# FlgN minibinder: what the variants teach

The target is the flagellar protein FlgN from an Ignavibacteria bacterium, possibly one domain of it. FlgN proteins are known as export chaperones for flagellar hook-associated proteins. All structures and binding outcomes on this page are computed predictions; none is a laboratory measurement.

Target sequence: MEIKELTASLVNQKNNLTSLLNAALQKQKALVNFDYAGLEDSITREEKAIAFITEGEKGRIKILSELYSRYSISNRTFKLSEFLENTRGLLDAKSQKQIAVTEKELKELITRVSMVNQQNKFLIENSRAFIKETVSRILNARRSLLDKKV

The site is mostly helical and mostly greasy. One stretch runs from L17 to T54 and includes V32, F34, Y36, L39 and I43. The other runs from I110 to R142 and includes F122, L123, I124, F130, I131, V135 and I138. Charged residues border these patches: K27, K29, E46 and E47 on the first stretch, R128, K132 and R142 on the second.

The binder is a 70-residue minibinder with three helices.

Starting design: SIFSKEDIEEQLKNLKEFIKAAFGEDFEGLSEEEKLEVFKEFIKNQIENAKKANLKELAEQLEEYLKELE

Folding the sequences together gives this model.
Amino acid sequence: MEIKELTASLVNQKNNLTSLLNAALQKQKALVNFDYAGLEDSITREEKAIAFITEGEKGRIKILSELYSRYSISNRTFKLSEFLENTRGLLDAKSQKQIAVTEKELKELITRVSMVNQQNKFLIENSRAFIKETVSRILNARRSLLDKKV
Amino acid sequence: SIFSKEDIEEQLKNLKEFIKAAFGEDFEGLSEEEKLEVFKEFIKNQIENAKKANLKELAEQLEEYLKELE
């Protein structure tokens, strides 16, 4: 198992997380636009991205296990930061820097996805009663106008 | 995992309840102008709620969306 396979696995997860972020942003736009079809589509895309992330995580863990065996490292954590610490002096500086940069990008994507998901949850949780009340107010005003004599 | 399956399932349930409430017979019976009024009032209410919850970034994003409607 080569270090290049770890790098490719991380790039794949970066792409999967980007797809999830885009689905979450599409969901937010559909919520604020009352776009029912857009909401249904964003849910489908979100579920698909989560499945790809789950499979990519299994692949990443497998590659890390094989690299730990190759370098005779007994520590079996699957945190990328701990892998870099345990292989200090065993990897060339270029590879170690590339993996560290990619780890930072993955953490930033995870933070962004989490933030957008919390925003979407907030928008959904407080909307139902307000929308129902607003619609009722408009309908009552319409009925008042229609009840007036011609 | 980044997201629990239980959280996703709960969010999907809540989203479907939102859709049923927001797109029910009463809402669908509104004129296009009345629907736009509901949409604007919804965004304004969510801006107020986001500010009260100290969610400044969300409040700013919602204010930008509202400007696009006006």

In its modelled pose, helix 1 sets L15 and F18 against the target's greasy core, helix 2 lays F39 and F42 beside F34 and F130, and helix 3 brings L58 to F122 and Y65 to V32. Each variant below is built from the best design so far, which changes only when a variant outscores it.

## 1. E41Q and Y65F

This variant carries the replacements E41Q, on helix 2, and Y65F, on helix 3. It is far inferior by the score, so the starting design remains the best so far. Beforehand, E41 lies against target F130 and Y65 against target V32. The model finds no reliable placement for the variant, so its new contacts cannot be read. F65 keeps the ring but loses the polar hydroxyl, which may matter; the pairing leaves the cause open.

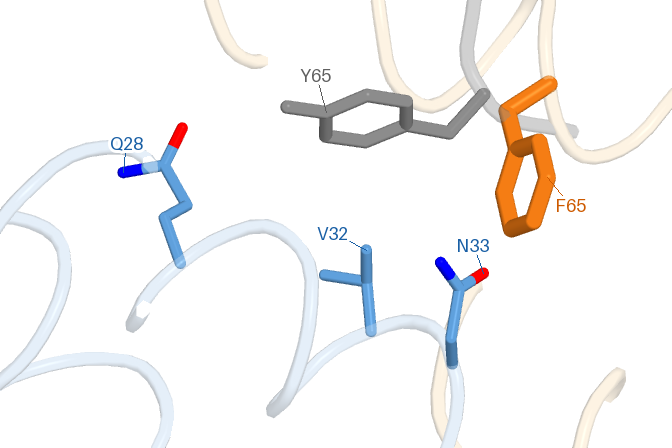
Y65F with the old side chain in gray, the new one in orange and target residues Q28, V32 and N33 in blue, the variant laid onto the earlier design's pose. In every panel, a dashed line is a polar contact in that particular model; the text follows the consensus of the predictions, so the two can differ.

## 2. N49E and L58A

Here the replacements are N49E, late in helix 2, and L58A, early in helix 3. The variant is predicted to bind far worse than the best design so far, which stays in place. Both original residues touch target F122, and L58 also reaches Q119. No trustworthy pose emerges. A likely reason is that E49 brings charge to a greasy ring while A58 is too small to cover it, though neither effect is isolated.

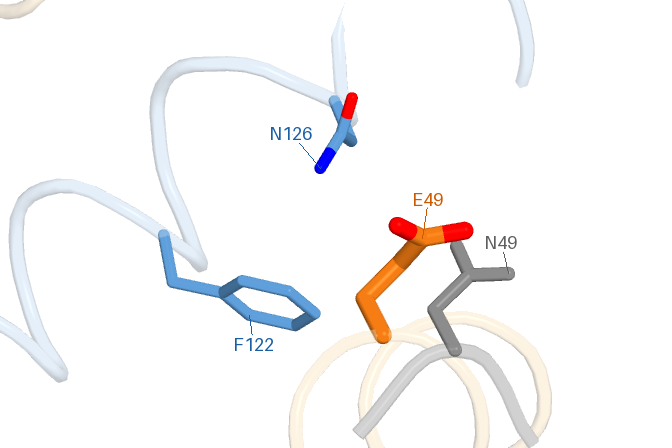
N49E beside target residues F122 and N126, laid onto the earlier design's pose.

## 3. F3Q and F18L

The replacements are F3Q, in the N-terminal loop, and F18L, in the middle of helix 1. Together they make a far poorer predicted binder, and the best design so far is unchanged. F3 sits among target L20, V113 and N117; F18 fills a pocket formed by L31, F34, L39, S127 and I131. With the binding pose unresolved, what replaces those contacts is unknown. Both edits remove an aromatic ring from a greasy setting, a plausible but unseparated cause.

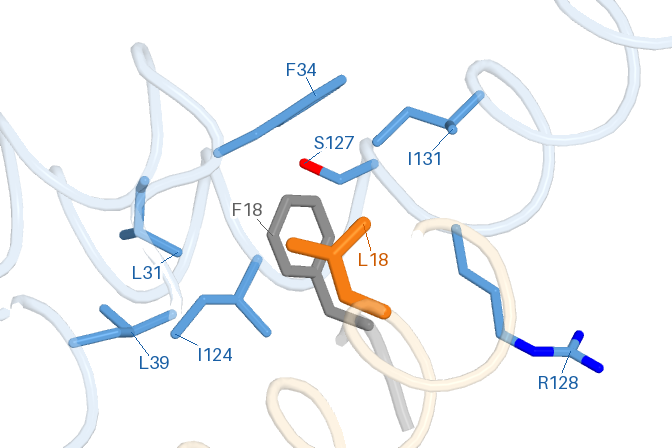
F18L among target residues L31, F34, L39, I124, S127, R128 and I131.

## 4. N49I and Y65L

This variant combines N49I on helix 2 with Y65L on helix 3. By the score it is far inferior, and the starting design is still the one to build on. N49 borders target F122, and Y65 borders V32. A greasy I49 might seem suited to F122, yet the prediction yields no dependable pose. The contacts do not explain why, nor which replacement is responsible.

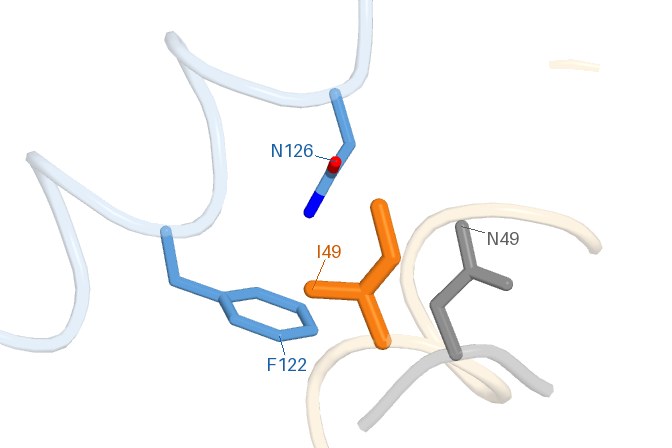
N49I beside target residues F122 and N126, laid onto the earlier design's pose.

## 5. A22R and L58I

A22R on helix 1 and L58I on helix 3 are the replacements here. The variant is predicted to bind far worse, leaving the best design so far as it was. A22 is a small residue against target I131, while L58 covers Q119 and F122. Once more the model cannot place the binder with confidence. The long, charged R22 probably suits the greasy spot beside I131 poorly, but L58I may contribute as well.

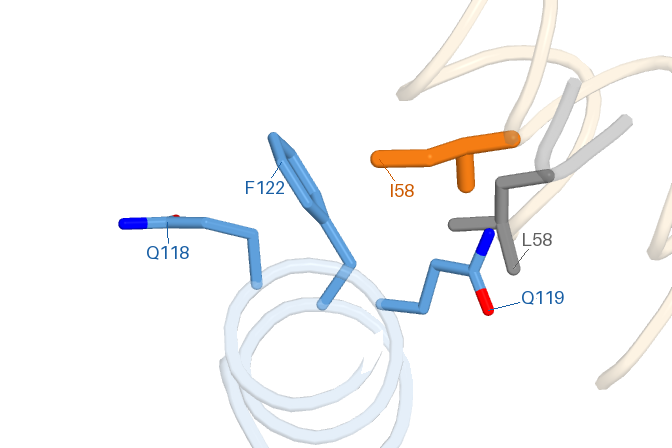
L58I beside target residues Q118, Q119 and F122.

## 6. L30F and E34N

The replacements are L30F, in the loop after helix 1, and E34N, at the start of helix 2. This is a poorer predicted binder than the best design so far, which is kept. L30 rests on target V135 and L139; F30 turns to I138 and R142 instead. E34 touches I138 and forms a salt bridge with R142, whereas N34 holds no steady contact. Losing the negative charge opposite R142 is a likely part of the cost.

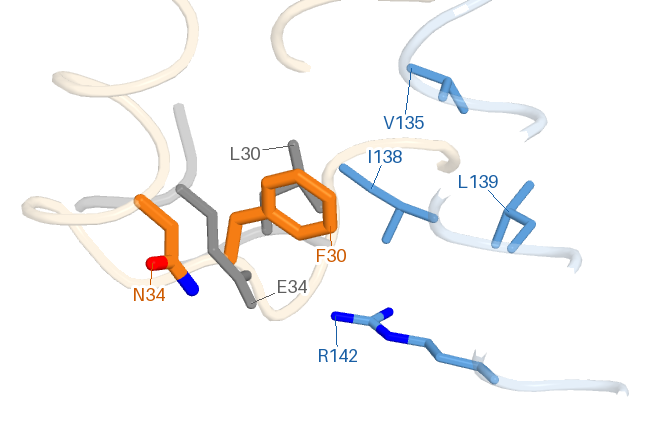
L30F and E34N beside target residues V135, I138, L139 and R142.

## 7. N45V and E57K

This variant has N45V on helix 2 and E57K at the start of helix 3. It is inferior by the score, and the best design so far does not change. V45 still lies against target F130, just as N45 does. E57 has only a marginal contact with Q119, and K57 has none that lasts. Elsewhere, binder V38 loses target V135 while F3 gains I53. These modest shifts do not clearly explain the drop.

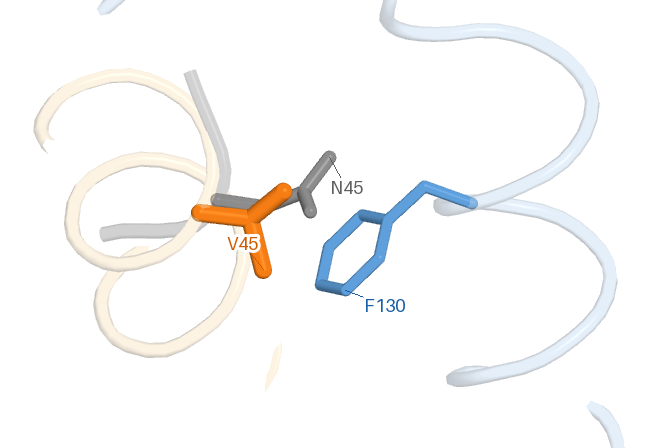
N45V beside target residue F130.

## 8. I8K and F42Y

I8K on helix 1 is paired with F42Y on helix 2. The variant scores about level with the best design so far and does not replace it. I8 sits on target I50, while K8 only grazes E46 and I50. Y42 keeps F34, S127 and I131 but gives up F130. A tyrosine retains the ring of phenylalanine, which probably helps it stay in this pocket.

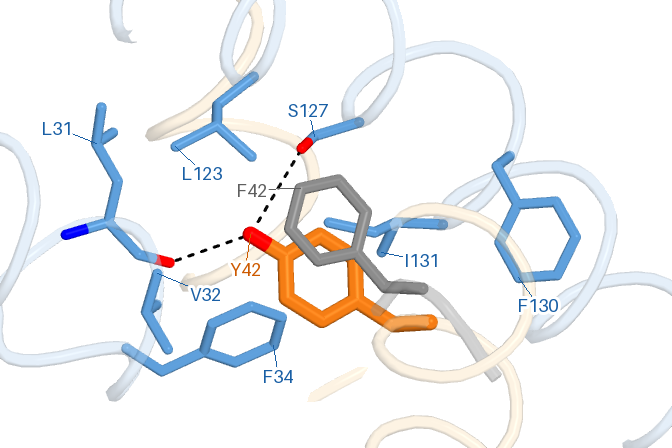
F42Y among target residues L31, V32, F34, L123, S127, F130 and I131.

## 9. L12V and Y65M

The replacements are L12V on helix 1 and Y65M on helix 3. The variant is predicted to bind worse, so the starting design is retained. V12 loses the slight contact L12 has with target I43 and E47. M65 moves from V32 to F34, and the whole pose shifts: binder N14 and L15 now meet F34, while I2 loses I110 and F3 loses L20 and V113. The poorer outcome may reflect this loosened N-terminal end.

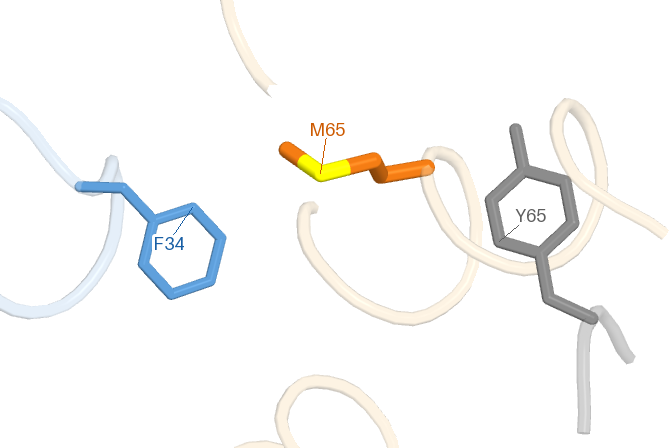
Y65M beside target residue F34, the old binder laid onto the new pose.

## 10. F3W and F18P

This variant joins F3W in the N-terminal loop to F18P within helix 1. It is a far poorer predicted binder, and the best design so far stands. F3 contacts target L20, V113 and N117, and F18 contacts L31, F34, L39, S127 and I131. No confident arrangement survives the change. Proline is a poor fit inside a helix and also removes the F18 ring, so F18P is the likelier culprit, though the pair is not separated here.

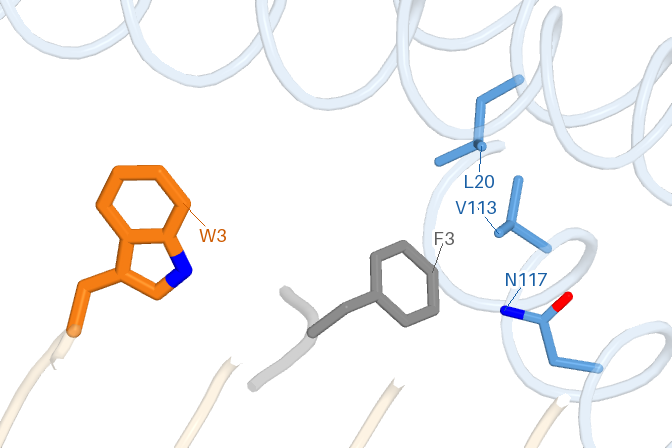
F3W beside target residues L20, V113 and N117, laid onto the earlier design's pose.

## 11. F27M and L58F

F27M, in the loop after helix 1, comes with L58F on helix 3. The variant is superior by the score and becomes the best design so far. M27 keeps target F34 but drops V135. F58 holds Q119 and exchanges F122 for L123. Binder Q11 also gains a hydrogen bond to N117, while D26 loses L139. The larger aromatic F58 may suit this greasy patch, but the gain belongs to the pair.

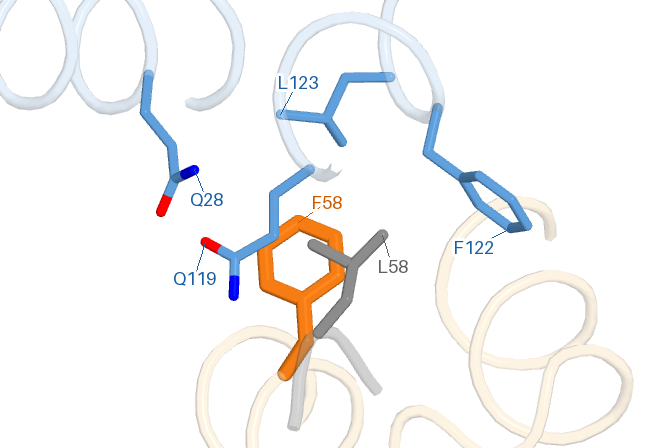
L58F beside target residues Q28, Q119, F122 and L123.

## 12. F3W and E41Q

On the updated design, the replacements are F3W in the N-terminal loop and E41Q on helix 2. The score is essentially unchanged, and the best design so far is not replaced. W3 keeps the contacts of F3 with target L20 and I50, and Q41 keeps those of E41 with F130 and T134. Only the hydrogen bond between binder Q11 and N117 disappears. Similar contacts fit a similar outcome: another large aromatic serves at position 3, and charge at position 41 seems dispensable.

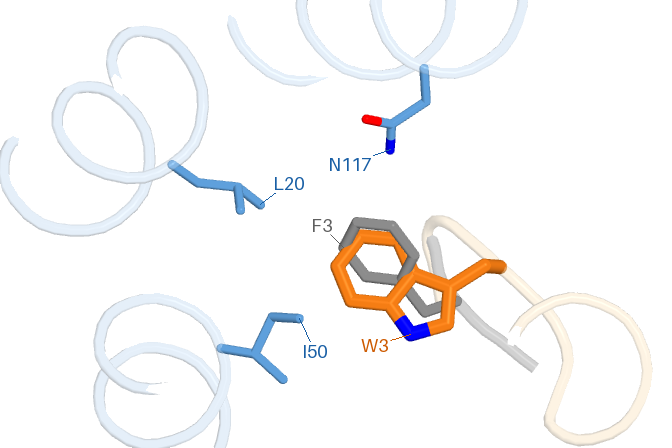
F3W beside target residues L20, I50 and N117.

## 13. L15D and A21R

Both replacements, L15D and A21R, are on helix 1. The variant is far superior by the score and is the new best design so far. L15 lies among target L39, I43 and I124; D15 keeps I43 and forms a salt bridge with K27. R21 stays against R128, a like charge, where A21 also touches I131. F3, K5 and I8 pick up contacts with I110 or I50. The new D15–K27 attraction is a plausible source of the gain, but the two replacements arrive together and share the credit.

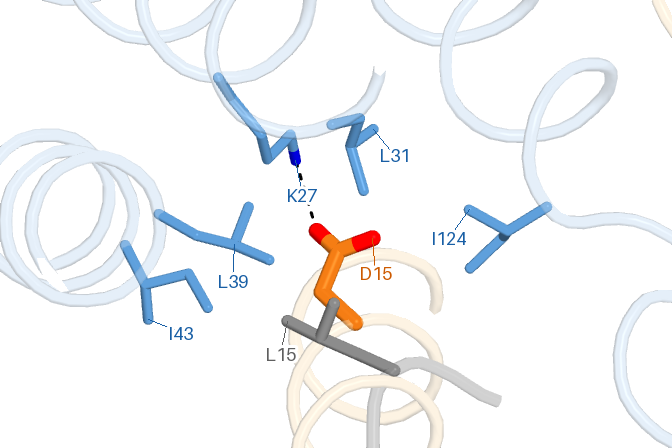
L15D among target residues K27, L31, L39, I43 and I124.

## 14. K16I and D26M

The replacements are K16I on helix 1 and D26M in the loop that follows it. This variant is predicted to bind far worse, and the best design so far carries on. K16 pairs with target E47 and D26 with R128, both through salt bridges. I16 finds no steady partner, and M26 rests on I131 and K132 without any charge to offer R128. Losing two charge pairs at once probably explains much of the fall.

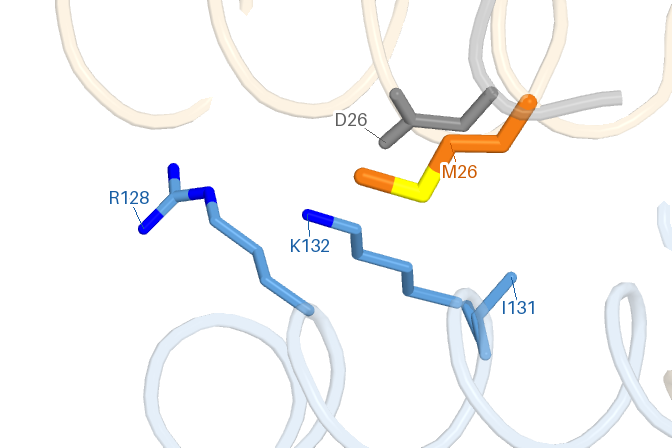
D26M beside target residues R128, I131 and K132.

## 15. F18I and I19Y

Two neighbors on helix 1 change here: F18I and I19Y. The result is a far poorer predicted binder, and the best design so far is kept. F18 spans target L31, L39, I124 and S127, but I18 reaches only I124. Y19 keeps Y36 and L39, adds L31 and F34, and its side chain hydrogen-bonds to the backbone of D35. Those additions do not rescue the variant, so the smaller, non-aromatic I18 is the likelier weakness.

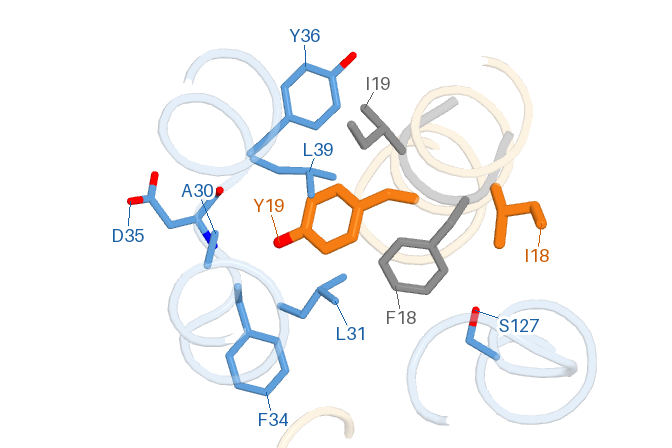
I19Y and F18I among target residues A30, L31, F34, D35, Y36, L39 and S127.

## 16. D26A and F58Y

This variant pairs D26A, in the loop after helix 1, with F58Y on helix 3. By the score it is far inferior, so nothing carries forward. D26 makes a salt bridge with target R128, whereas A26 only skims I131 and V135. F58 covers Q119, F122 and L123, but Y58 lies against Q28 instead. Both a charge pair and a greasy contact go missing, and either could underlie the loss.

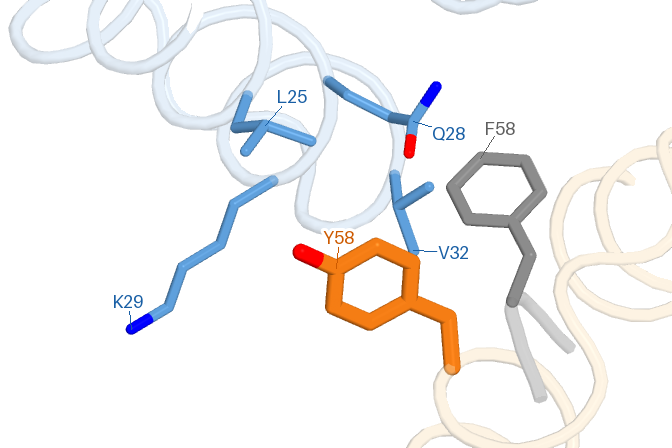
F58Y beside target residues L25, Q28, K29 and V32, the old binder laid onto the new pose.

## 17. F3I and I19V

F3I in the N-terminal loop and I19V on helix 1 are the replacements. The variant is roughly equal by the score, and the best design so far remains. I3 keeps target I53 and I110 but lets go of L17 and L20. V19 keeps both of I19's partners, Y36 and L39. Each new side chain is still greasy, which probably accounts for the small effect.

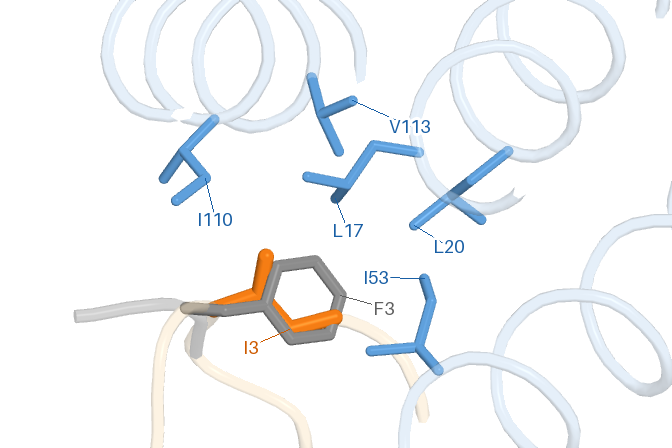
F3I among target residues L17, L20, I53, I110 and V113.

## 18. K35E and Y65V

The replacements are K35E, early in helix 2, and Y65V on helix 3. The variant is predicted to bind far worse, and the best design so far is unaltered. K35 lies against target F34, while E35 has no steady contact. Y65 touches Q28, K29 and V32; V65 retains only a faint brush with V32. The small V65 probably cannot span the same surface, though K35E may share the blame.

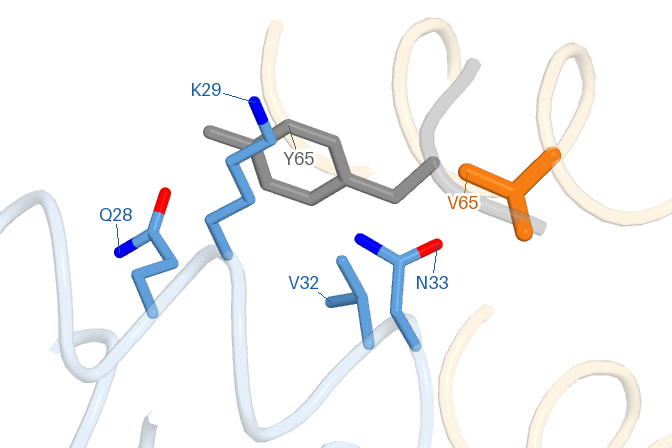
Y65V beside target residues Q28, K29, V32 and N33.

## 19. F42P and N45I

Both replacements, F42P and N45I, sit on helix 2. This is a poorer predicted binder, and the best design so far is not replaced. P42 keeps target S127 and F130 but loses I124; I45 stays on F130 like N45. D15 also comes near E46, a like charge. Proline's poor fit within a helix is a reasonable suspect, with N45I not excluded.

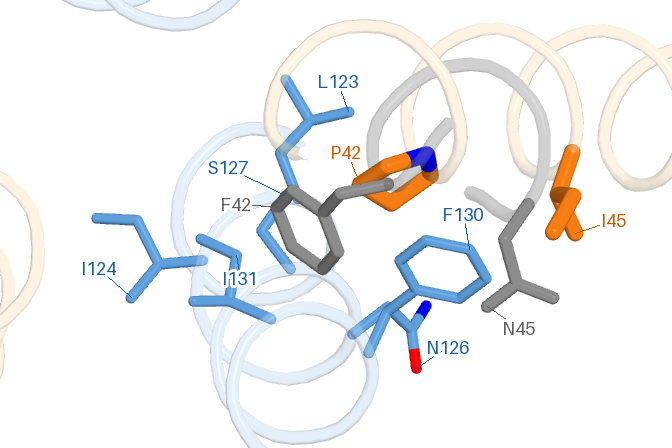
F42P and N45I among target residues L123, I124, N126, S127, F130 and I131.

## Final design

The overall best is the design from variant 13, carrying L15D, A21R, F27M and L58F. It is far superior to the starting design by the score, and its modelled interface is confident.

Final sequence: SIFSKEDIEEQLKNDKEFIKRAFGEDMEGLSEEEKLEVFKEFIKNQIENAKKANLKEFAEQLEEYLKELE

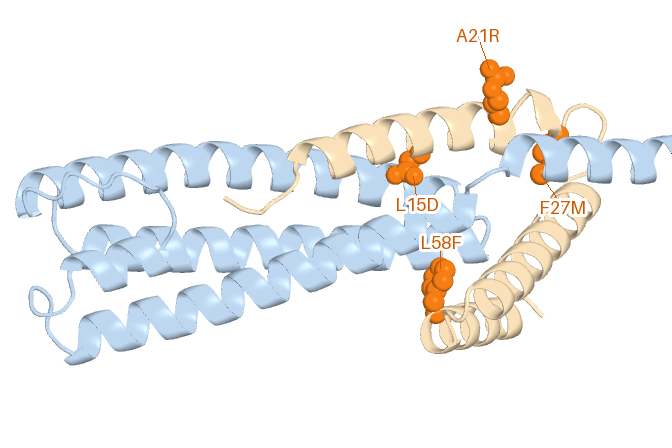
The whole final complex, with the target in pale blue, the binder in pale orange and the side chains that differ from the start as orange spheres.

## What this target wants from a binder

The predictions favor a greasy core framed by matched charges. On helix 1, binder F18 fills the pocket around target L31, L39 and I124. Leucine, isoleucine and proline there all appear in far poorer variants, so a large aromatic looks safest, although every test had a partner. Positions 3 and 19 seem more forgiving: F3 is matched by tryptophan or isoleucine, and I19 by valine, in variants that score level.

On helix 3, phenylalanine at position 58 belongs to an improved pair, while alanine, isoleucine and tyrosine all occur in far poorer ones. Y65 is best left alone, since phenylalanine, leucine, methionine and valine each accompany a loss. On helix 2, position 42 appears to accept tyrosine in place of phenylalanine, but proline is a risk.

For charge, the predictions favor acids facing the target's basic residues: D15 toward K27, D26 toward R128 and E34 toward R142, with K16 facing E47. Removing D26, E34 or K16 accompanies a poorer score each time, always alongside another edit. Best avoided are lost charge pairs, shrunken side chains in the aromatic pockets and proline within the helices.